Biochemist: What surface does this nanobody cover? Its target is an Omphalotaceae protein annotated as "Tat pathway signal sequence", possibly just one domain of it.

Target: MVCTNFEPSPSLTSLVYSPAHTAFRYEVHQFSASFGSYITEYQGPPTEALDEKWHDLYRYGISQISGSEAEKLVDKTVPIPGDEDNYIISLEVFHQLHCLNLLRKSLYPDHYPTELFIHLEHCVDIIRQALLCNVDITPIPWRWSEFGQITVPRMDGSHGCVDFASIQKWAYDHQLRTEFNSSINLDLGSGVTSNQE

Starting nanobody: EVQLVESGGGLVQPGRSLTLSCAASGFTFSMYEMGWYRQAPGKQRELVAAIDSRYTYYIDSVRGRFTISRDNAKNSIYLQMNSLRPEDTALYYCARFDYEEFFGSLRLYWGQGTQVTVSS

Here is the predicted structure of the unmutated complex.
């Protein structure tokens, strides 16, 4: 397939300043069908390795930014305790992935501790909002399956995506490298609390 | 229990090299990001370098001179320090980075440190 050298306009998230905008790179990404022989390393019954794969998606979820970057934010954020020249943010995608992982764990109540219902309701709604905010209009073609003797959607399509690895690298390079107690009032916004007790 | 044991420090002249080692035990080593911090007299402890399974990080003052590496089979990380300067004089600590599962803060576990002194 011949790809164009010109990408469409930036996503709607570029209308709101983000210091991570420099890490945006567009790519064509082919989805896995996530069924049969195409099950990914993110699927299956709980194991320590599976939990690590999921946690790795969002583990650098707290970033530090400079004062000049913080001044550009639509909404103010808190400075790093003891480092008043730098400030704390999180990128939405990491909170969304954390929320999705909570929903995945809720499928296995015999393995994972029960999560509070209000937290799971929050996570469902956050994912709904994310999907509506970034609407994927990639056509799904349908085809005859000789194996199944039925017409099915082709779920392994190619999508125009932001390169997640570039965003994760940015988060790794800018992660908060100092300890702080998130239970102290840092004004982190609604519903965000310490992840670990 | 988590144990981090640093070694390889010493007294060296400017421009020379040292290799620091950290042996880890009491946890699944390959699953954790590890790093080196240092504390000079009268100063706060600062990050020097970090390494996980995919990425490395260096502060600007050591980039190009210091190299962090890990050997998961030996449960160890290393810091190769080349072109040492008097301002690199510090107590060097091995650290394990613990990221909270629930989108929380970083927690650090420390070794006892190994002294590096760079002077003529």

Structural biologist: It covers helical residues, including the target's Gln168, Lys169 and Tyr172, the following loop from Gln175 to Ser182, and patches around Tyr60 and His98. Numbering is sequential along each chain, without an antibody scheme. All structures and binding effects here are computed estimates, not measurements.

Biochemist: Call the best design so far the template. Could Y55D, in the binder's CDR2, boost its affinity?

Structural biologist: No, predicted binding drops. Tyr55 lies against the target's Gln168, Lys169 and Tyr172 and hydrogen-bonds to Gln168. The aspartate candidate cannot be placed reliably, perhaps because a short, charged side chain cannot cover that surface.

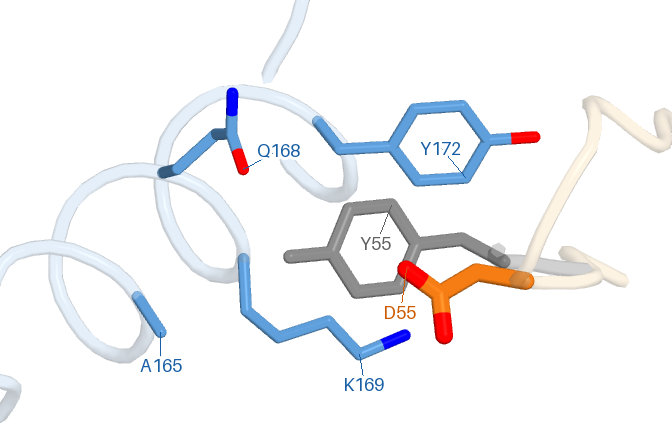
Y55D laid onto the template's pose, with the old side chain gray, the new one orange, and target Gln168, Lys169 and Tyr172 blue. Here and below, any dashes link polar atoms that lie close in one sampled model; some don't hold up in repeat predictions, and the text doesn't count them.

Biochemist: Would the nanobody bind better or worse after T56P?

Structural biologist: Worse, the prediction suggests. Thr56 in CDR2 only grazes target Lys169 and Tyr172, and the proline candidate has no dependable pose. Such light contacts explain little, though proline may distort the neighboring backbone.

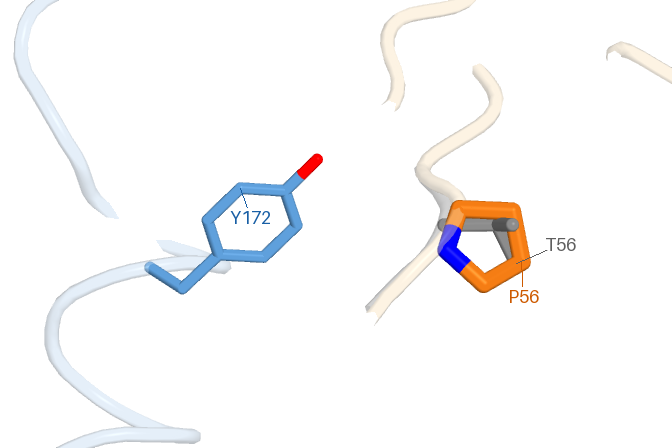
T56P beside target Tyr172.

Biochemist: If we make Y55W, do we lose affinity?

Structural biologist: No, we are predicted to gain it, and this candidate becomes the template. Tryptophan gives up tyrosine's hydrogen bond to target Gln168 but still rests on Gln168, Lys169 and Tyr172. Together with the aspartate result, that suggests broad aromatic coverage matters more than the bond.

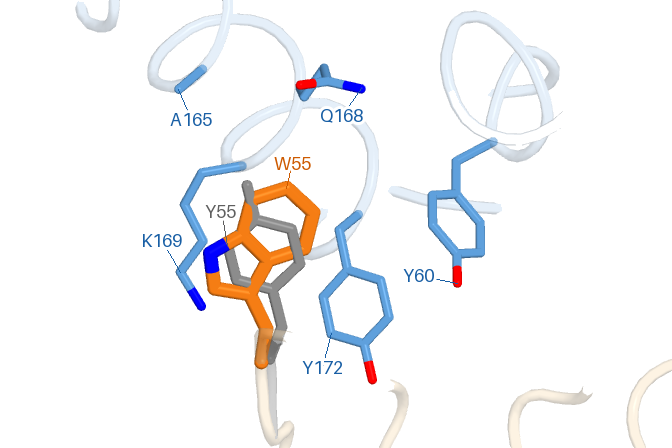
Y55W with target Tyr60, Gln168, Lys169 and Tyr172.

Biochemist: Does D52M weaken binding?

Structural biologist: Yes, modelled binding falls sharply. Asp52 in CDR2 hydrogen-bonds to target Tyr60 and sits against Tyr172. With methionine, no convincing complex emerges. A longer, nonpolar side chain probably suits that polar contact poorly.

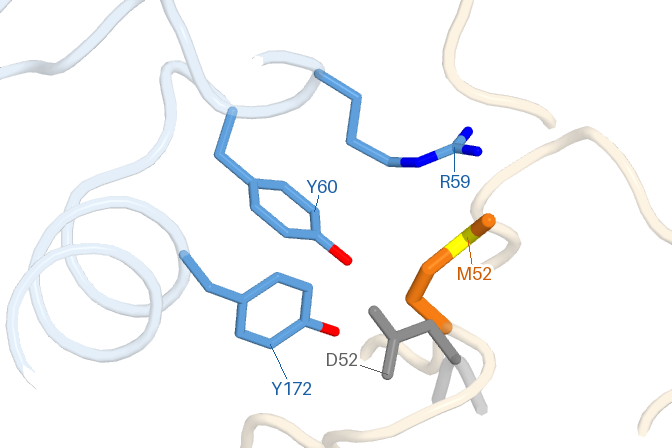
D52M with target Arg59, Tyr60 and Tyr172.

Biochemist: Is binding lost with L106H, in CDR3?

Structural biologist: No, it is predicted to be preserved. Leucine leans on target Arg177, whereas histidine meets Ile62, Leu176 and Phe180, with a hydrogen bond between its backbone and Phe180's. Further bonds appear elsewhere, to target Gln175 and Ser182, but bring no clear advantage, so the template keeps leucine.

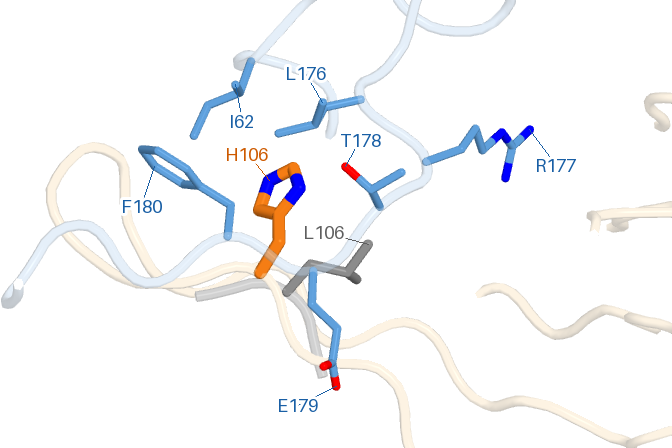
L106H with target Ile62, Leu176, Arg177 and Phe180.

Biochemist: Could S105T tighten binding?

Structural biologist: No, computed binding stays level. This CDR3 serine just brushes target Phe180 in the template. Threonine, with its extra methyl group, makes fuller contact, but apparently adds too little to matter, and serine stays.

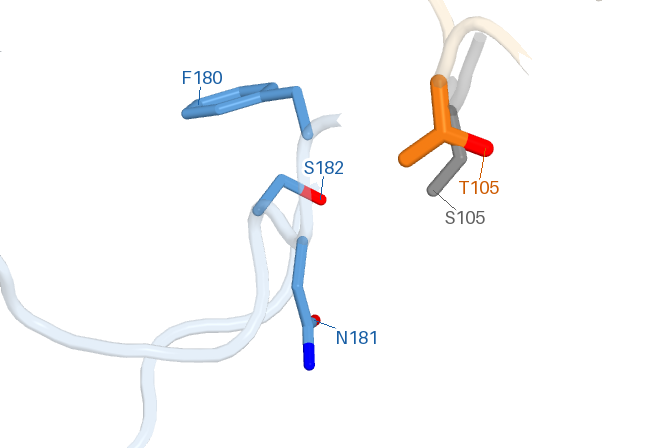
S105T near target Phe180, Asn181 and Ser182.

Biochemist: Would binding be better or worse after L108D?

Structural biologist: Far worse, by prediction. Leu108 in CDR3 rests against target Glu179 and hydrogen-bonds to it through its own backbone. The candidate's pose is uncertain, but aspartate would remove nonpolar bulk and could bring a negative charge up to that glutamate.

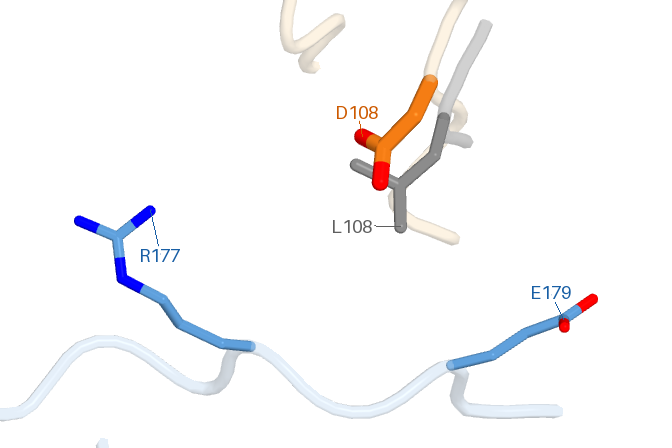
L108D with target Arg177 and Glu179.

Biochemist: If we make I51M, does affinity suffer?

Structural biologist: No, it is expected to hold. Either residue at this CDR2 position only skims target Tyr172. The binder's neighboring Asp52 loses its packing against that tyrosine, at no evident cost. The template is unchanged.

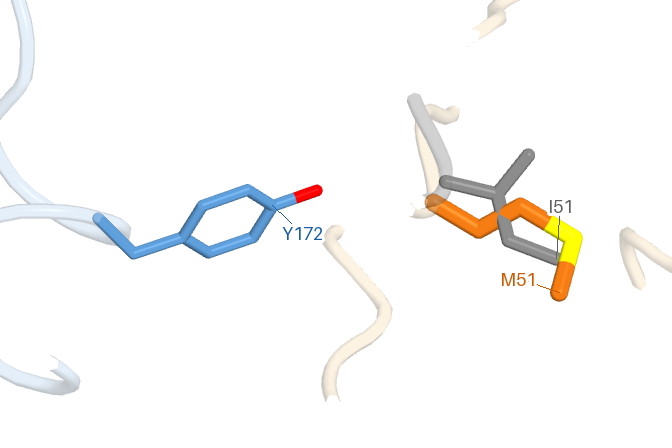
I51M near target Tyr172.

Biochemist: Does G104L weaken the interaction?

Structural biologist: Yes, in the prediction it does. Gly104 in CDR3 hardly reaches target Ile62, while the leucine's backbone hydrogen-bonds to Ser182. Other bonds form to target Arg59, His98 and Gln175, so the contacts don't explain the decline. The loop may need glycine's flexibility.

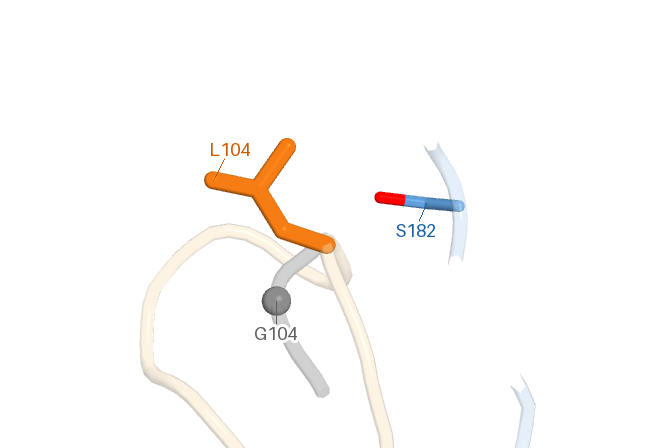
G104L beside target Ser182.

Biochemist: Is binding lost with Y99L?

Structural biologist: No, modelled binding is similar, though the substitution is not adopted. Tyr99 in CDR3 contacts target Arg59, Tyr60 and Gln175, hydrogen-bonding to the last. Leucine touches Ile62 and Gln175 without that bond. Elsewhere, binder Glu33 gains a bond to Gln175 while binder Arg54 loses its salt bridge to target Asp56, among other shifts that may cancel out.

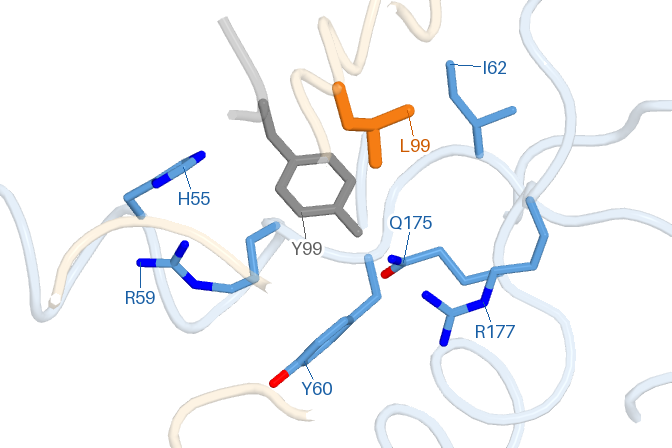
Y99L with target Arg59, Tyr60, Ile62 and Gln175.

Biochemist: Could L106W boost affinity?

Structural biologist: No, predicted affinity is about the same, so leucine remains. Tryptophan extends the contact from target Arg177 to the whole stretch from Leu176 to Glu179 and hydrogen-bonds to Leu176's backbone. However, the binder's Tyr37, Phe97 and Leu108 each lose a contact with that loop, so the large ring seems to gain at their expense.

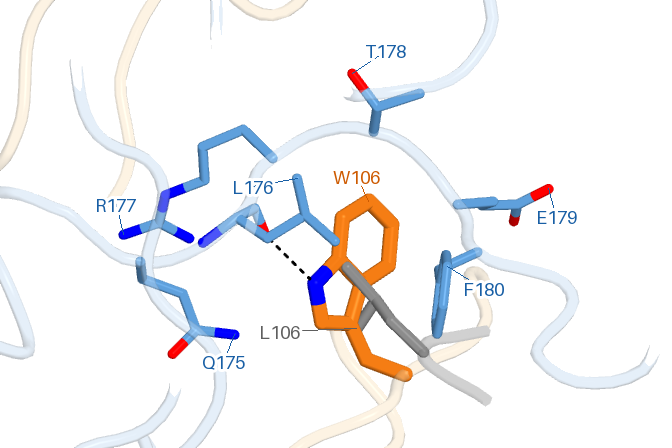
L106W along the target loop from Gln175 to Phe180.

Biochemist: Would the nanobody bind better or worse with G104F?

Structural biologist: Worse, as modelled. In place of glycine's faint contact with target Ile62, phenylalanine settles against His98. Meanwhile binder Phe97, Phe102 and Phe103 lose their packing on target Arg177, His98 and His95, respectively. As with leucine, bulk here may reshape CDR3 unfavorably.

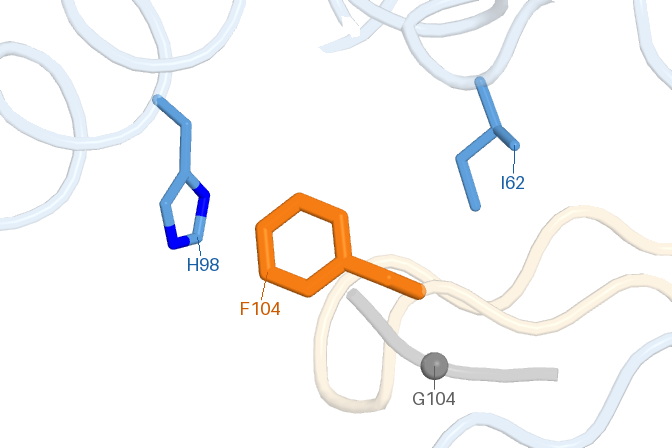
G104F with target Ile62 and His98.

Biochemist: If we make E33L, in CDR1, do we lose affinity?

Structural biologist: Yes, predicted affinity falls steeply. Glu33 forms a salt bridge with target Arg177 and both touches and hydrogen-bonds to Tyr172. Leucine's side chain can make neither polar interaction, which may be why the candidate finds no trustworthy pose.

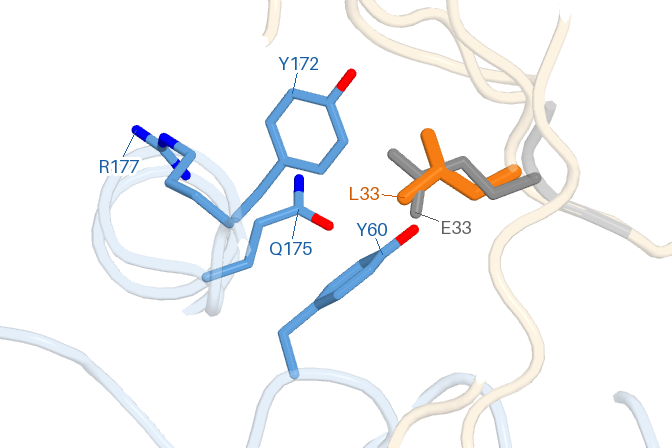
E33L with target Tyr172, Gln175 and Arg177.

Biochemist: Does F102T weaken binding?

Structural biologist: No, computed binding looks unaffected. Phe102 in CDR3 lies against target His98, which threonine scarcely reaches. Its neighbors may compensate: binder Glu101 gains contacts with target His55 and His98, and binder Phe103 with target Gly61. The template retains phenylalanine.

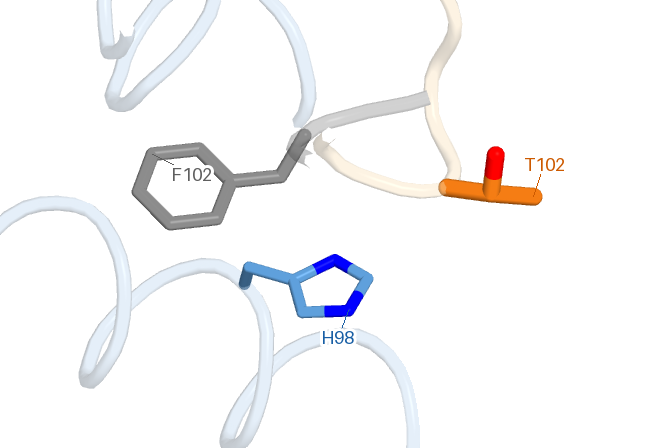
F102T beside target His98, with the old binder laid onto the new pose.

Biochemist: Is binding lost with R54Y?

Structural biologist: It is predicted to decline. In the starting complex, Arg54 in CDR2 pairs with target Asp56 and hydrogen-bonds to Gln168. The tyrosine candidate's placement is unclear, but a rigid, neutral ring may be a poor replacement for a flexible, positively charged donor.

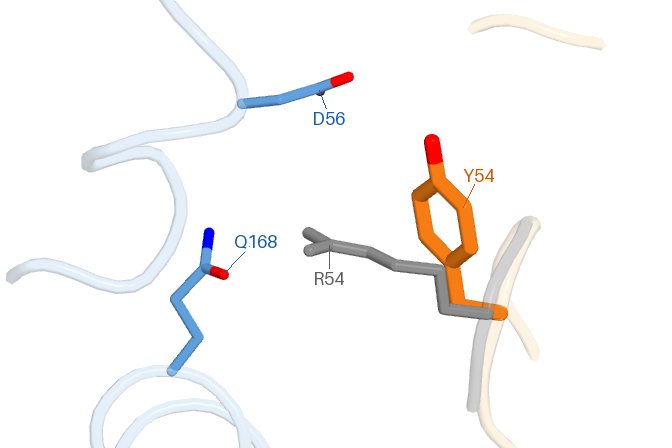
R54Y with target Asp56 and Gln168.

Biochemist: Could F103P strengthen binding?

Structural biologist: Yes, predicted binding improves, and the substitution joins Y55W in the template. Phe103 in CDR3 rests on target His95, whereas proline only grazes Ser182. Elsewhere, binder Glu33 gains a hydrogen bond to target Gln175, and binder Trp55 gains contact with Tyr60 and a bond from its backbone to Tyr172. Binder Met31 and Tyr99 lose some packing. Proline may help indirectly, by constraining the loop and changing how the nanobody sits.

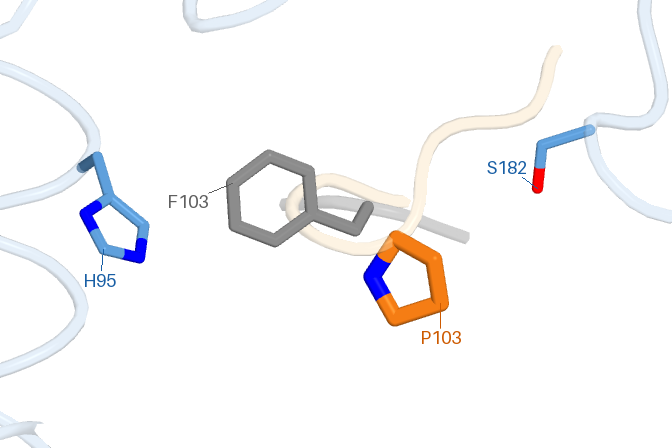
F103P with target His95 and Ser182.

Biochemist: Would binding be better or worse after S105M?

Structural biologist: Worse, according to the prediction. Ser105 now lightly touches target Ile62, Phe180 and Asn181, and methionine presses against Asn181. That contact doesn't explain the loss. Since threonine is tolerated on the earlier template, this position may prefer something small and polar.

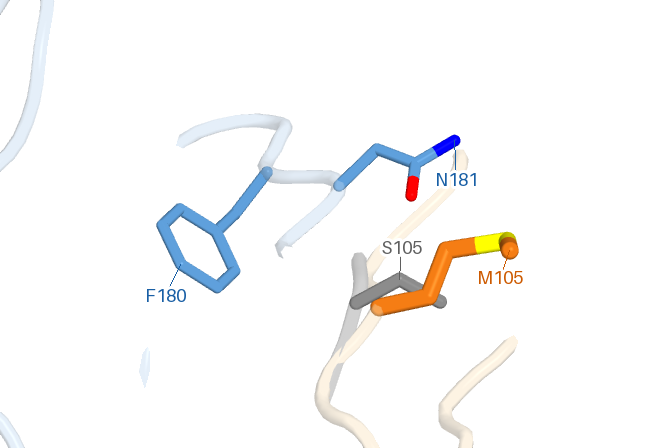
S105M near target Phe180 and Asn181.

Biochemist: If we make Y99R, do we lose affinity?

Structural biologist: No, computed affinity rises, and the substitution is carried forward. Like tyrosine in this template, arginine lies against target Gln175 and hydrogen-bonds to it and to Leu176's backbone. It loses tyrosine's bond to Arg177 and puts a like charge near it, while binder Met31 regains contact with target Glu52. These contacts leave the gain largely unexplained, although arginine's flexible reach may give a better bonding geometry, which leucine cannot offer.

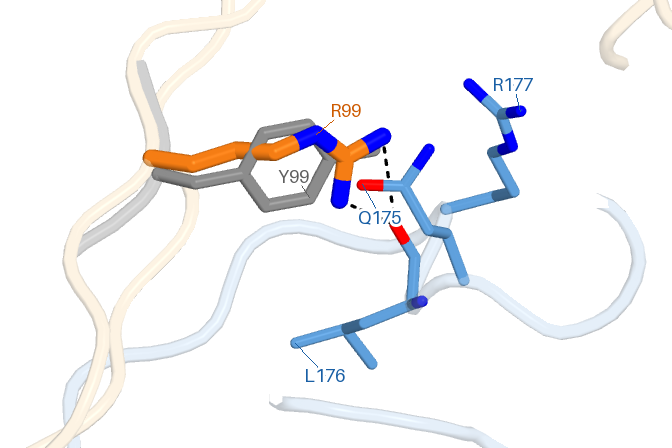
Y99R with target Gln175, Leu176 and Arg177.

Biochemist: Which candidate is best overall?

Structural biologist: The one combining Y55W, F103P and Y99R, which is predicted to bind far better than the starting nanobody.

Its sequence: EVQLVESGGGLVQPGRSLTLSCAASGFTFSMYEMGWYRQAPGKQRELVAAIDSRWTYYIDSVRGRFTISRDNAKNSIYLQMNSLRPEDTALYYCARFDREEFPGSLRLYWGQGTQVTVSS

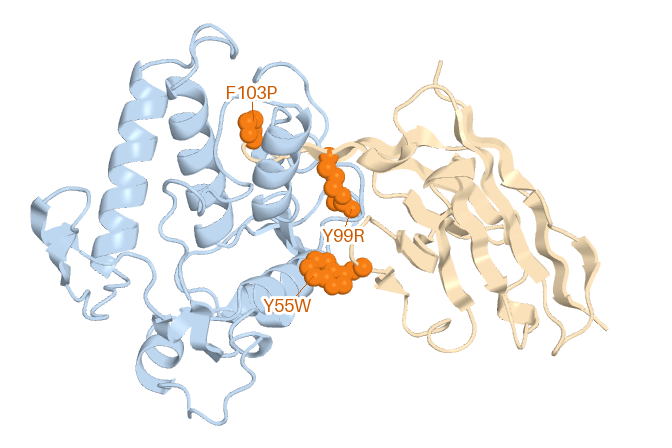
The final complex, with the target pale blue, the binder pale orange, and the side chains from Y55W, Y99R and F103P as orange spheres.

Biochemist: So what does this target want from a binder?

Structural biologist: The predictions favor a hold on the target's Tyr172 helix and Arg177 loop. On the binder, that means acidic residues at 33 and 52, facing target Arg177, Tyr172 and Tyr60, and a broad aromatic at 55 covering the helix. They also favor arginine at 54 near target Gln168, arginine at 99 against Gln175, and leucine at 108 against Glu179.

Within CDR3, they favor proline at 103, glycine at 104 and a small polar residue at 105. Binder positions 51, 102 and 106 tolerate the alternatives tried, and extra contacts alone do not ensure better predicted binding. The predictions argue against nonpolar replacements at 33 or 52, aspartate at 55 or 108, tyrosine at 54, proline at 56, and bulky side chains at 104 or 105.